Design review of a minibinder against a sensory transduction regulator

A lone threonine offered the only polar side chain on the helical part of the binding site, among methionines, alanines, a leucine and a proline. The target was a sensory transduction regulator from Gammaproteobacteria.

Target sequence: MTTPTKPDRALLERWLRDCHVAFEHCGECEALHIVAIQNLDGVVDSRLFLEHYGLLFTTELEIRPMAMLALTADIGRLSLDYPTLKLFLDIVDDATPQLVIAGVLPAGAGLTSAQCANFLSLTMEGTRQLAAECLDLDYLFPQSSKARSGPSRALH

Starting binder, 73 residues: SEEELRRRRKELIYQIAREDMKRQGIDDPEAFRRMEEYYDEVLKGVSDRKLEAYLKVLEEYNREQREEERRRQ

In silico complex, binder last:
Amino acid sequence: MTTPTKPDRALLERWLRDCHVAFEHCGECEALHIVAIQNLDGVVDSRLFLEHYGLLFTTELEIRPMAMLALTADIGRLSLDYPTLKLFLDIVDDATPQLVIAGVLPAGAGLTSAQCANFLSLTMEGTRQLAAECLDLDYLFPQSSKARSGPSRALH
Amino acid sequence: SEEELRRRRKELIYQIAREDMKRQGIDDPEAFRRMEEYYDEVLKGVSDRKLEAYLKVLEEYNREQREEERRRQ
Repeated sequence: MTTPTKPDRALLERWLRDCHVAFEHCGECEALHIVAIQNLDGVVDSRLFLEHYGLLFTTELEIRPMAMLALTADIGRLSLDYPTLKLFLDIVDDATPQLVIAGVLPAGAGLTSAQCANFLSLTMEGTRQLAAECLDLDYLFPQSSKARSGPSRALH
Repeated sequence: SEEELRRRRKELIYQIAREDMKRQGIDDPEAFRRMEEYYDEVLKGVSDRKLEAYLKVLEEYNREQREEERRRQ
């Protein structure tokens, strides 16, 4: 299908299946959770949203508290090295800090399945590389963080 | 003053960083000085509100680390 269209949820899910991107519904939000990225070390969550302006792909990395300063110093370089991604350090009280990674595909003129597939490919690969680099730089917890807040969850 | 409050917050952040470096086996005044000089430059671009948020997160972390150390000793 080469005619651009503004996808609804059903079409977006079809496109994800066609390009073999596994996703899950959580029931609590309207995002599609991207399984391959959620399974990476240090990833809290990975979500694809269908917004009025297009597609928004977000991934949240769990940042070690003592790495916040180093990451603040490094975020400009990381932004240049991963130009298809928007990065910001999200700091809230009572929570482990997170690096939020975002990719956006504007869809005002519609999208083709090929455009969506290319966006997913570039965003997922960039996200994977950035997460691996952050792990190598000691910005993330070194163990799998499937439990989300590994150290604090271990205390339970 | 706001400038004095900012300076005090930075000093508290550095105290926590030094304590954490000691936990990792680094107890070297030159290493501490280099870290503080580096972060003085980094933090110039950080707003007072963000600096306060950094400090709150680090204080919670440091308290948890101190409690863990007491339990192991």

Three binder helices met the site, with the binder's Tyr54 hydrogen bonded to that threonine, Thr72. All structures, gains, losses and ties described here were computational estimates, not measurements.

The first candidate carried L43I in the second helix, where leucine had rested on the target's Leu69. With this replacement, predicted binding came out about equal to the start, which was retained. Isoleucine made no steady contact, and the binder's Tyr39 lost its packing and hydrogen bond with target Ala70, apparently at little cost.

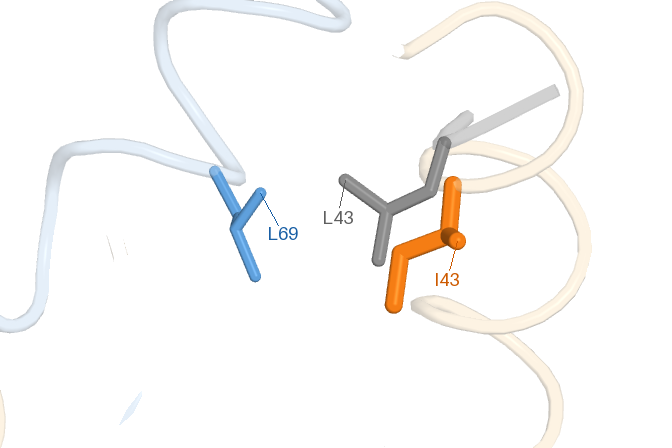
L43I beside target Leu69, with the old side chain gray, the new one orange and the target blue. Here and below, any dashes link polar atoms that lie close in one sampled model; some don't hold up in repeat predictions, and the text doesn't count them.

Next came Y38V and Y39F. Binder Tyr38 had touched target Ala73, while Tyr39 had met target Leu69 and Ala70, bonding to the latter's backbone. The pair hurt predicted binding badly. No reliable binding arrangement emerged, and the two effects could not be separated.

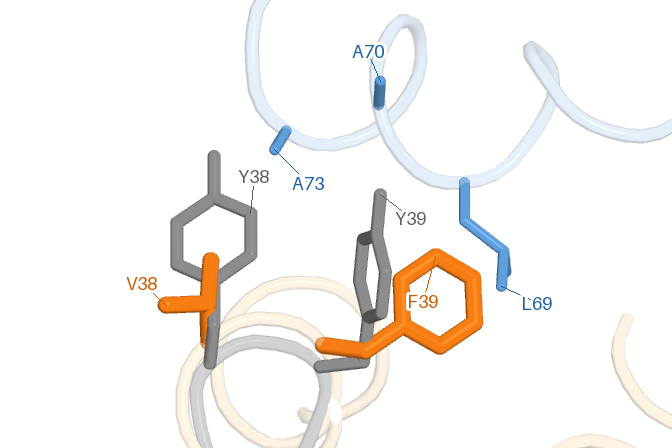
Y38V and Y39F laid onto the earlier pose, with target Leu69, Ala70 and Ala73.

The binder was then modified through Y39F alone, removing the hydroxyl that bonded to target Ala70, and its predicted affinity fell. Its placement became uncertain. The hydroxyl seemed useful, although that bond was an incomplete explanation, since L43I had lost it harmlessly.

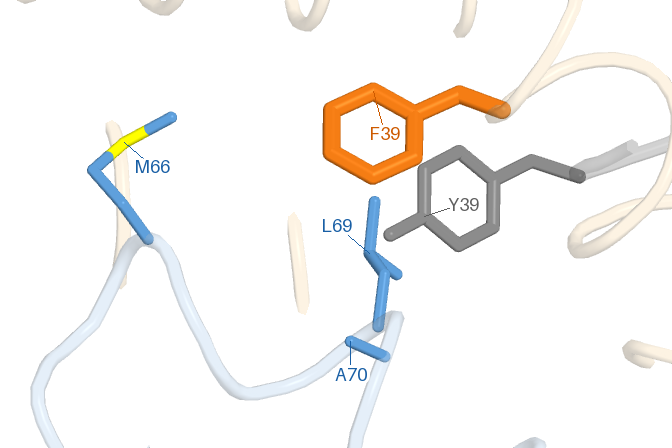
Y39F with target Met66, Leu69 and Ala70.

D20E and L58A replaced an aspartate on the first helix, against target Met66, and a leucine on the third, against target Pro65, Met66 and Met68. If adopted, they were predicted to leave the starting design much the better binder. The candidate found no convincing position. Alanine may have left a hydrophobic gap, though neither replacement was isolated.

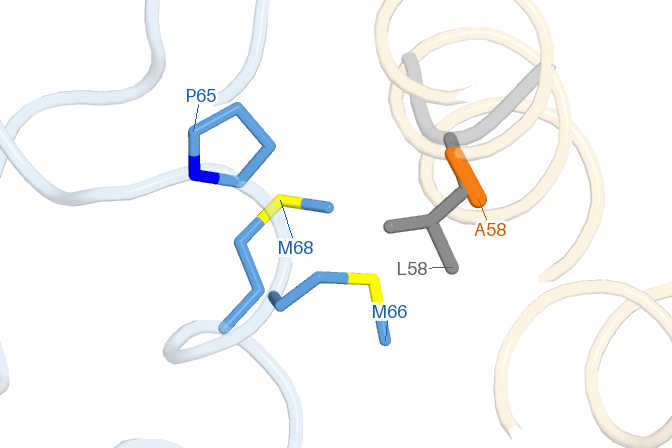
L58A laid onto the earlier pose, with target Pro65, Met66 and Met68.

V57L enlarged a third-helix valine that sat against target Met68 and Pro97. With it, computed binding came out far weaker than for the best design so far. No dependable complex was obtained, perhaps because the space accommodated valine but nothing longer.

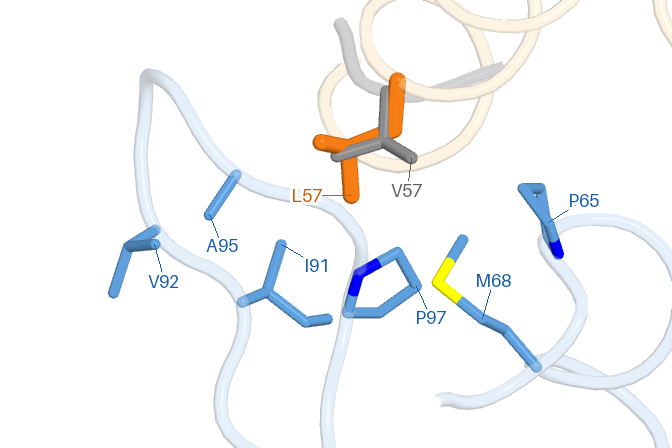
V57L among target Pro65, Met68, Ile91 and Pro97.

Another candidate combined Y39F, Y54L and V57Q. Binder Tyr39 and Val57 had the contacts already described, while Tyr54 had covered target Met68, Leu69, Leu89 and Ile91 and bonded to Thr72. The combination greatly hurt modelled binding and left the placement unresolved. Y39F was already unfavorable, and losing a ring at 54 or adding a longer, polar side chain at 57 may have compounded it.

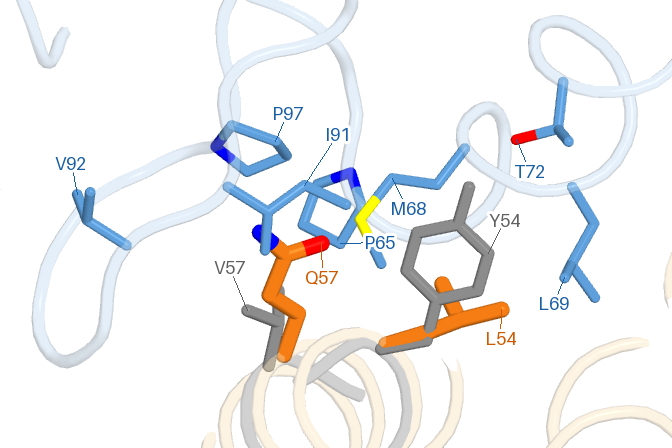
Y54L and V57Q laid onto the earlier pose, with target Met68, Thr72, Ile91 and Pro97.

Through Y38F and L58F, phenylalanines replaced the tyrosine on target Ala73 and the leucine on target Pro65, Met66 and Met68. Predicted affinity held steady, and the pair was not kept. Binder Phe38 added target Ala70, which binder Tyr39 released, while Phe58 traded target Pro65 for Leu69. Contacts seemed redistributed rather than improved.

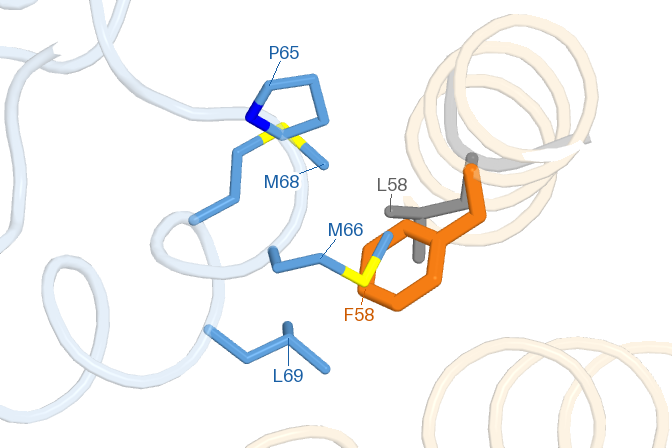
L58F with target Pro65, Met66, Met68 and Leu69.

Y38F, again at the contact with target Ala73, was then paired with E60K, at a third-helix glutamate without a steady partner. If both went ahead, the starting design was expected to be outperformed, so this became the best design so far. Binder Phe38 covered target Ala70 and Ala73, and binder Tyr39 again lost its Ala70 packing and bond. Lys60 grazed the target's Asp94. Reversing the charge near that acidic loop plausibly helped, but neither replacement was tested alone.

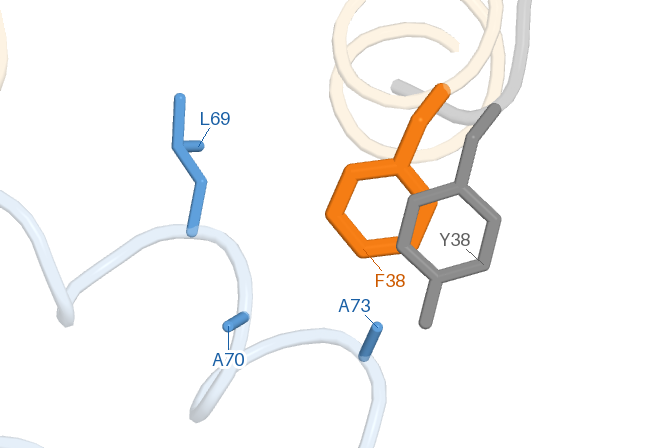
Y38F with target Leu69, Ala70 and Ala73.

A17G removed a first-helix methyl group that had brushed target Met66. With it, predicted binding came out stronger, and it was carried forward. Glycine made similarly faint contact, so the contacts did not explain the gain.

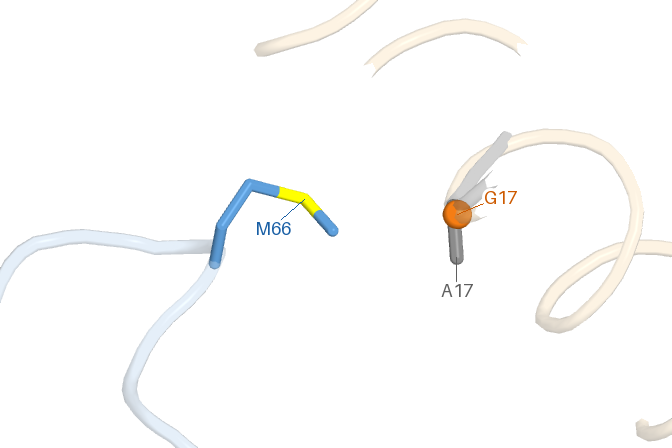
A17G near target Met66, with the old binder laid onto the new pose.

I16V, D20E and V42K came next. Binder Ile16 had skimmed target Met66, Asp20 had leaned on it, and Val42, on the second helix, lay against target Leu69 and Thr72. The set sharply hurt computed binding, yielding no trustworthy arrangement. Lysine's charge on a largely nonpolar surface was a plausible cause.

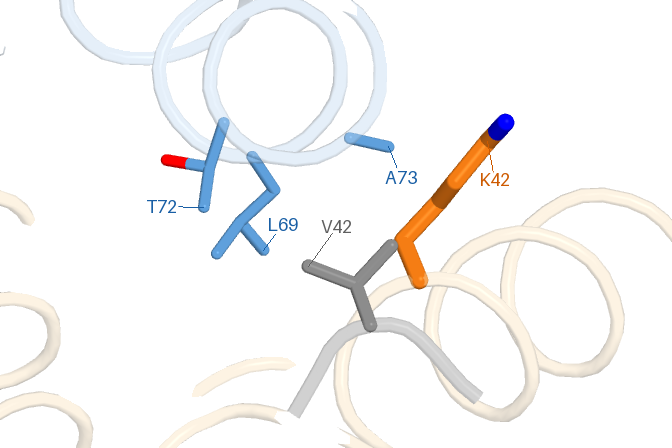
V42K with target Leu69, Thr72 and Ala73.

The binder was modified through I16V, at the edge of target Met66, and N62Q, at a third-helix position without lasting contact. Its predicted affinity stayed level, and neither was kept. Val16 settled against the target's Met66 without evident benefit, while binder Gln62 remained unengaged.

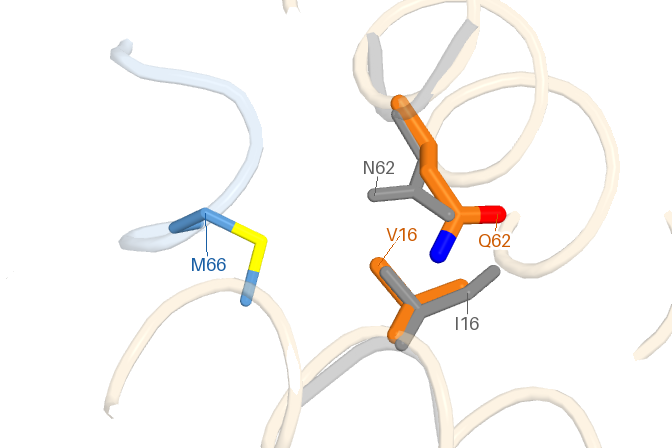
I16V and N62Q with target Met66.

I13V, I16V and D20E reworked the first helix, where Ile13 had grazed target Leu69, and Ile16 and Asp20 had bordered target Met66. If adopted, they were predicted to beat the best design so far, and all were carried forward. Binder Val16 and Glu20 both rested on Met66, while Val13 stayed marginal. A better fit around the methionine was possible, although I16V had brought no gain alongside N62Q, and no single replacement could be credited.

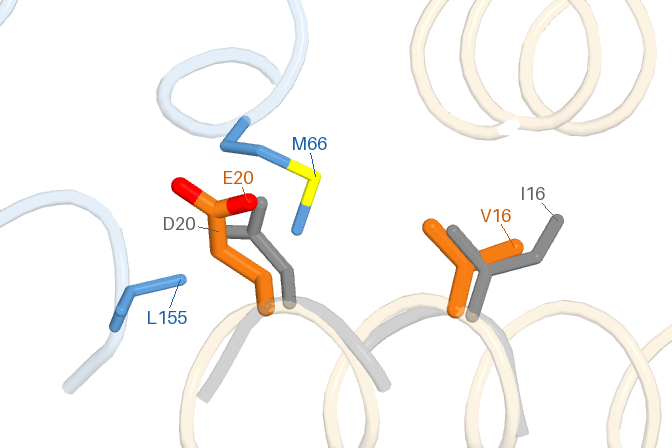
I16V and D20E with target Met66 and Leu155.

V42K, Y54V and L58I replaced the valine on target Thr72, the tyrosine spanning target Met68, Leu69, Ile91 and Thr72, and the leucine on target Met66 and Met68. With these, modelled binding came out weaker. The binder shifted: Lys42 met target Ala73, Val54 kept only target Met68, and Ile58 met target Met66 and Leu69. Contacts elsewhere were reshuffled, apparently without making up for the lost packing and hydrogen bond.

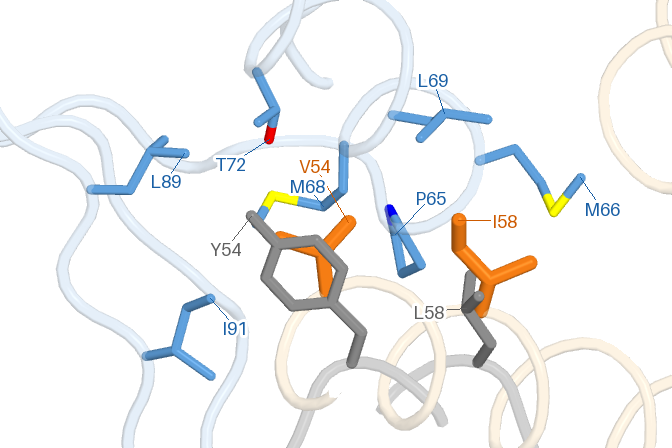
Y54V and L58I with target Met66, Met68, Leu69, Thr72 and Ile91.

Another candidate carried just V42K and L58I, at the same contacts with target Thr72 and the two methionines. They hurt predicted binding severely, and no placement was reliable. Keeping binder Tyr54 therefore offered no rescue; perhaps the smaller Val54 had allowed a shift that accommodated lysine.

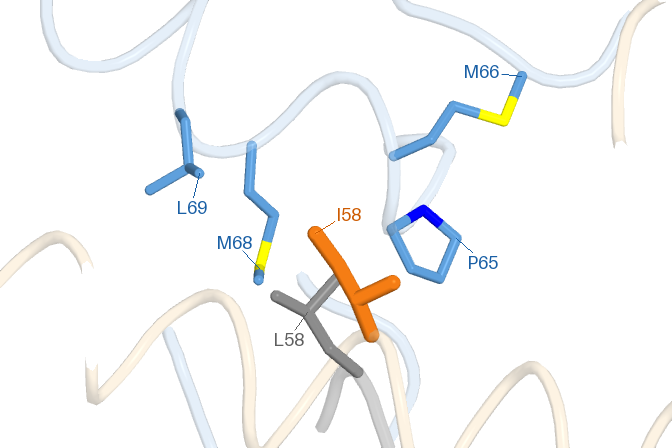
L58I with target Pro65, Met66, Met68 and Leu69.

The binder was next altered through V42K and L58I plus D40E, at a second-helix aspartate with no steady target partner. Computed affinity fell far below that of the best design so far. The complex remained uncertain, suggesting that a longer acid outside the interface could not compensate.

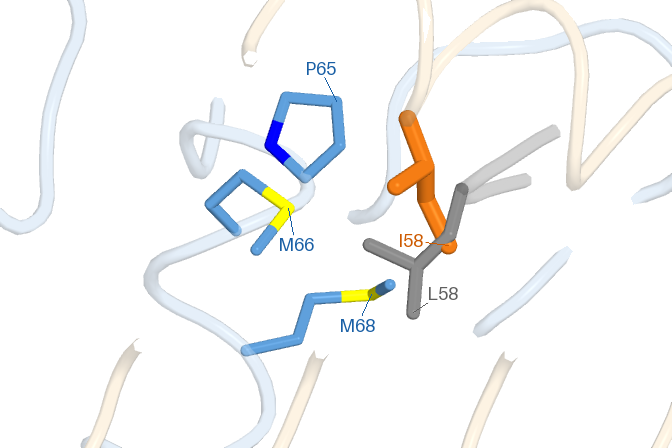
L58I with target Pro65, Met66 and Met68.

R8E and E59Q changed charges on the first and third helices, where neither residue had consistently touched the target. If they went ahead, the best design so far was expected only to be matched, so it stayed. Neither new side chain engaged the target, which probably explained the tie.

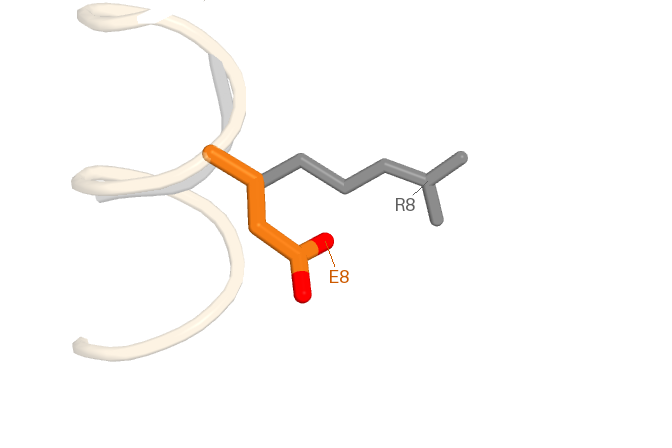
R8E, with no target residue near enough to draw.

V42K alone replaced the valine resting on target Thr72. With it, predicted binding came out far weaker, and no credible arrangement remained. Lysine was thus sufficient for a large loss, probably because a long, charged side chain fitted poorly against the target helix.

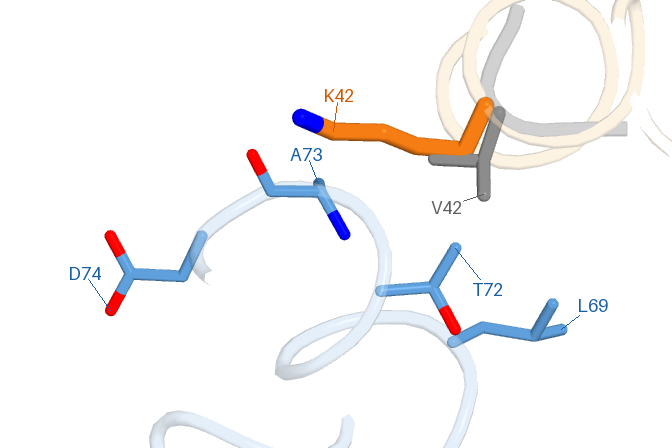
V42K laid onto the earlier pose, with target Leu69, Thr72, Ala73 and Asp74.

The overall best design carried I13V, I16V, A17G, D20E, Y38F and E60K. It had a confidently modelled interface and was predicted to bind far better than the start.

Final sequence: SEEELRRRRKELVYQVGREEMKRQGIDDPEAFRRMEEFYDEVLKGVSDRKLEAYLKVLEKYNREQREEERRRQ

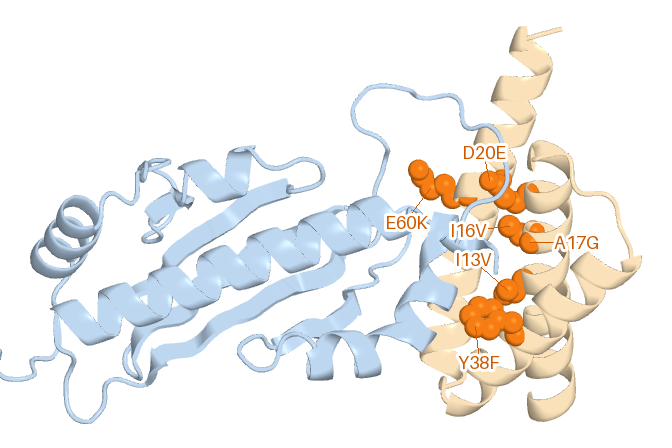
The final complex, with the target pale blue, the binder pale orange and side chains differing from the start as orange spheres.

The predictions favored a closely fitted hydrophobic core. Binder Tyr54 covered target Met68, Leu69 and Ile91 while bonding to Thr72, and a compact Val57, a bulky Leu58 and Tyr61 gathered around target Pro65, Met66 and Met68. On the binder's second helix, Phe38, Tyr39, a small Val42 and Leu43 followed the target from Leu69 to Ala73. At the rim, binder Val16 and Glu20 flanked target Met66, with glycine preferred to alanine at 17. Positive charge appeared to suit the acidic loop, where binder Lys60 met target Asp94 and the unchanged Lys56 formed a salt bridge with target Asp93.

The predictions argued against lysine at binder position 42, leucine at 57 and phenylalanine at 39, each unfavorable alone. Shrinking 38, 54 or 58 also looked risky, though only combinations tested it, and replacements away from the interface showed no clear benefit.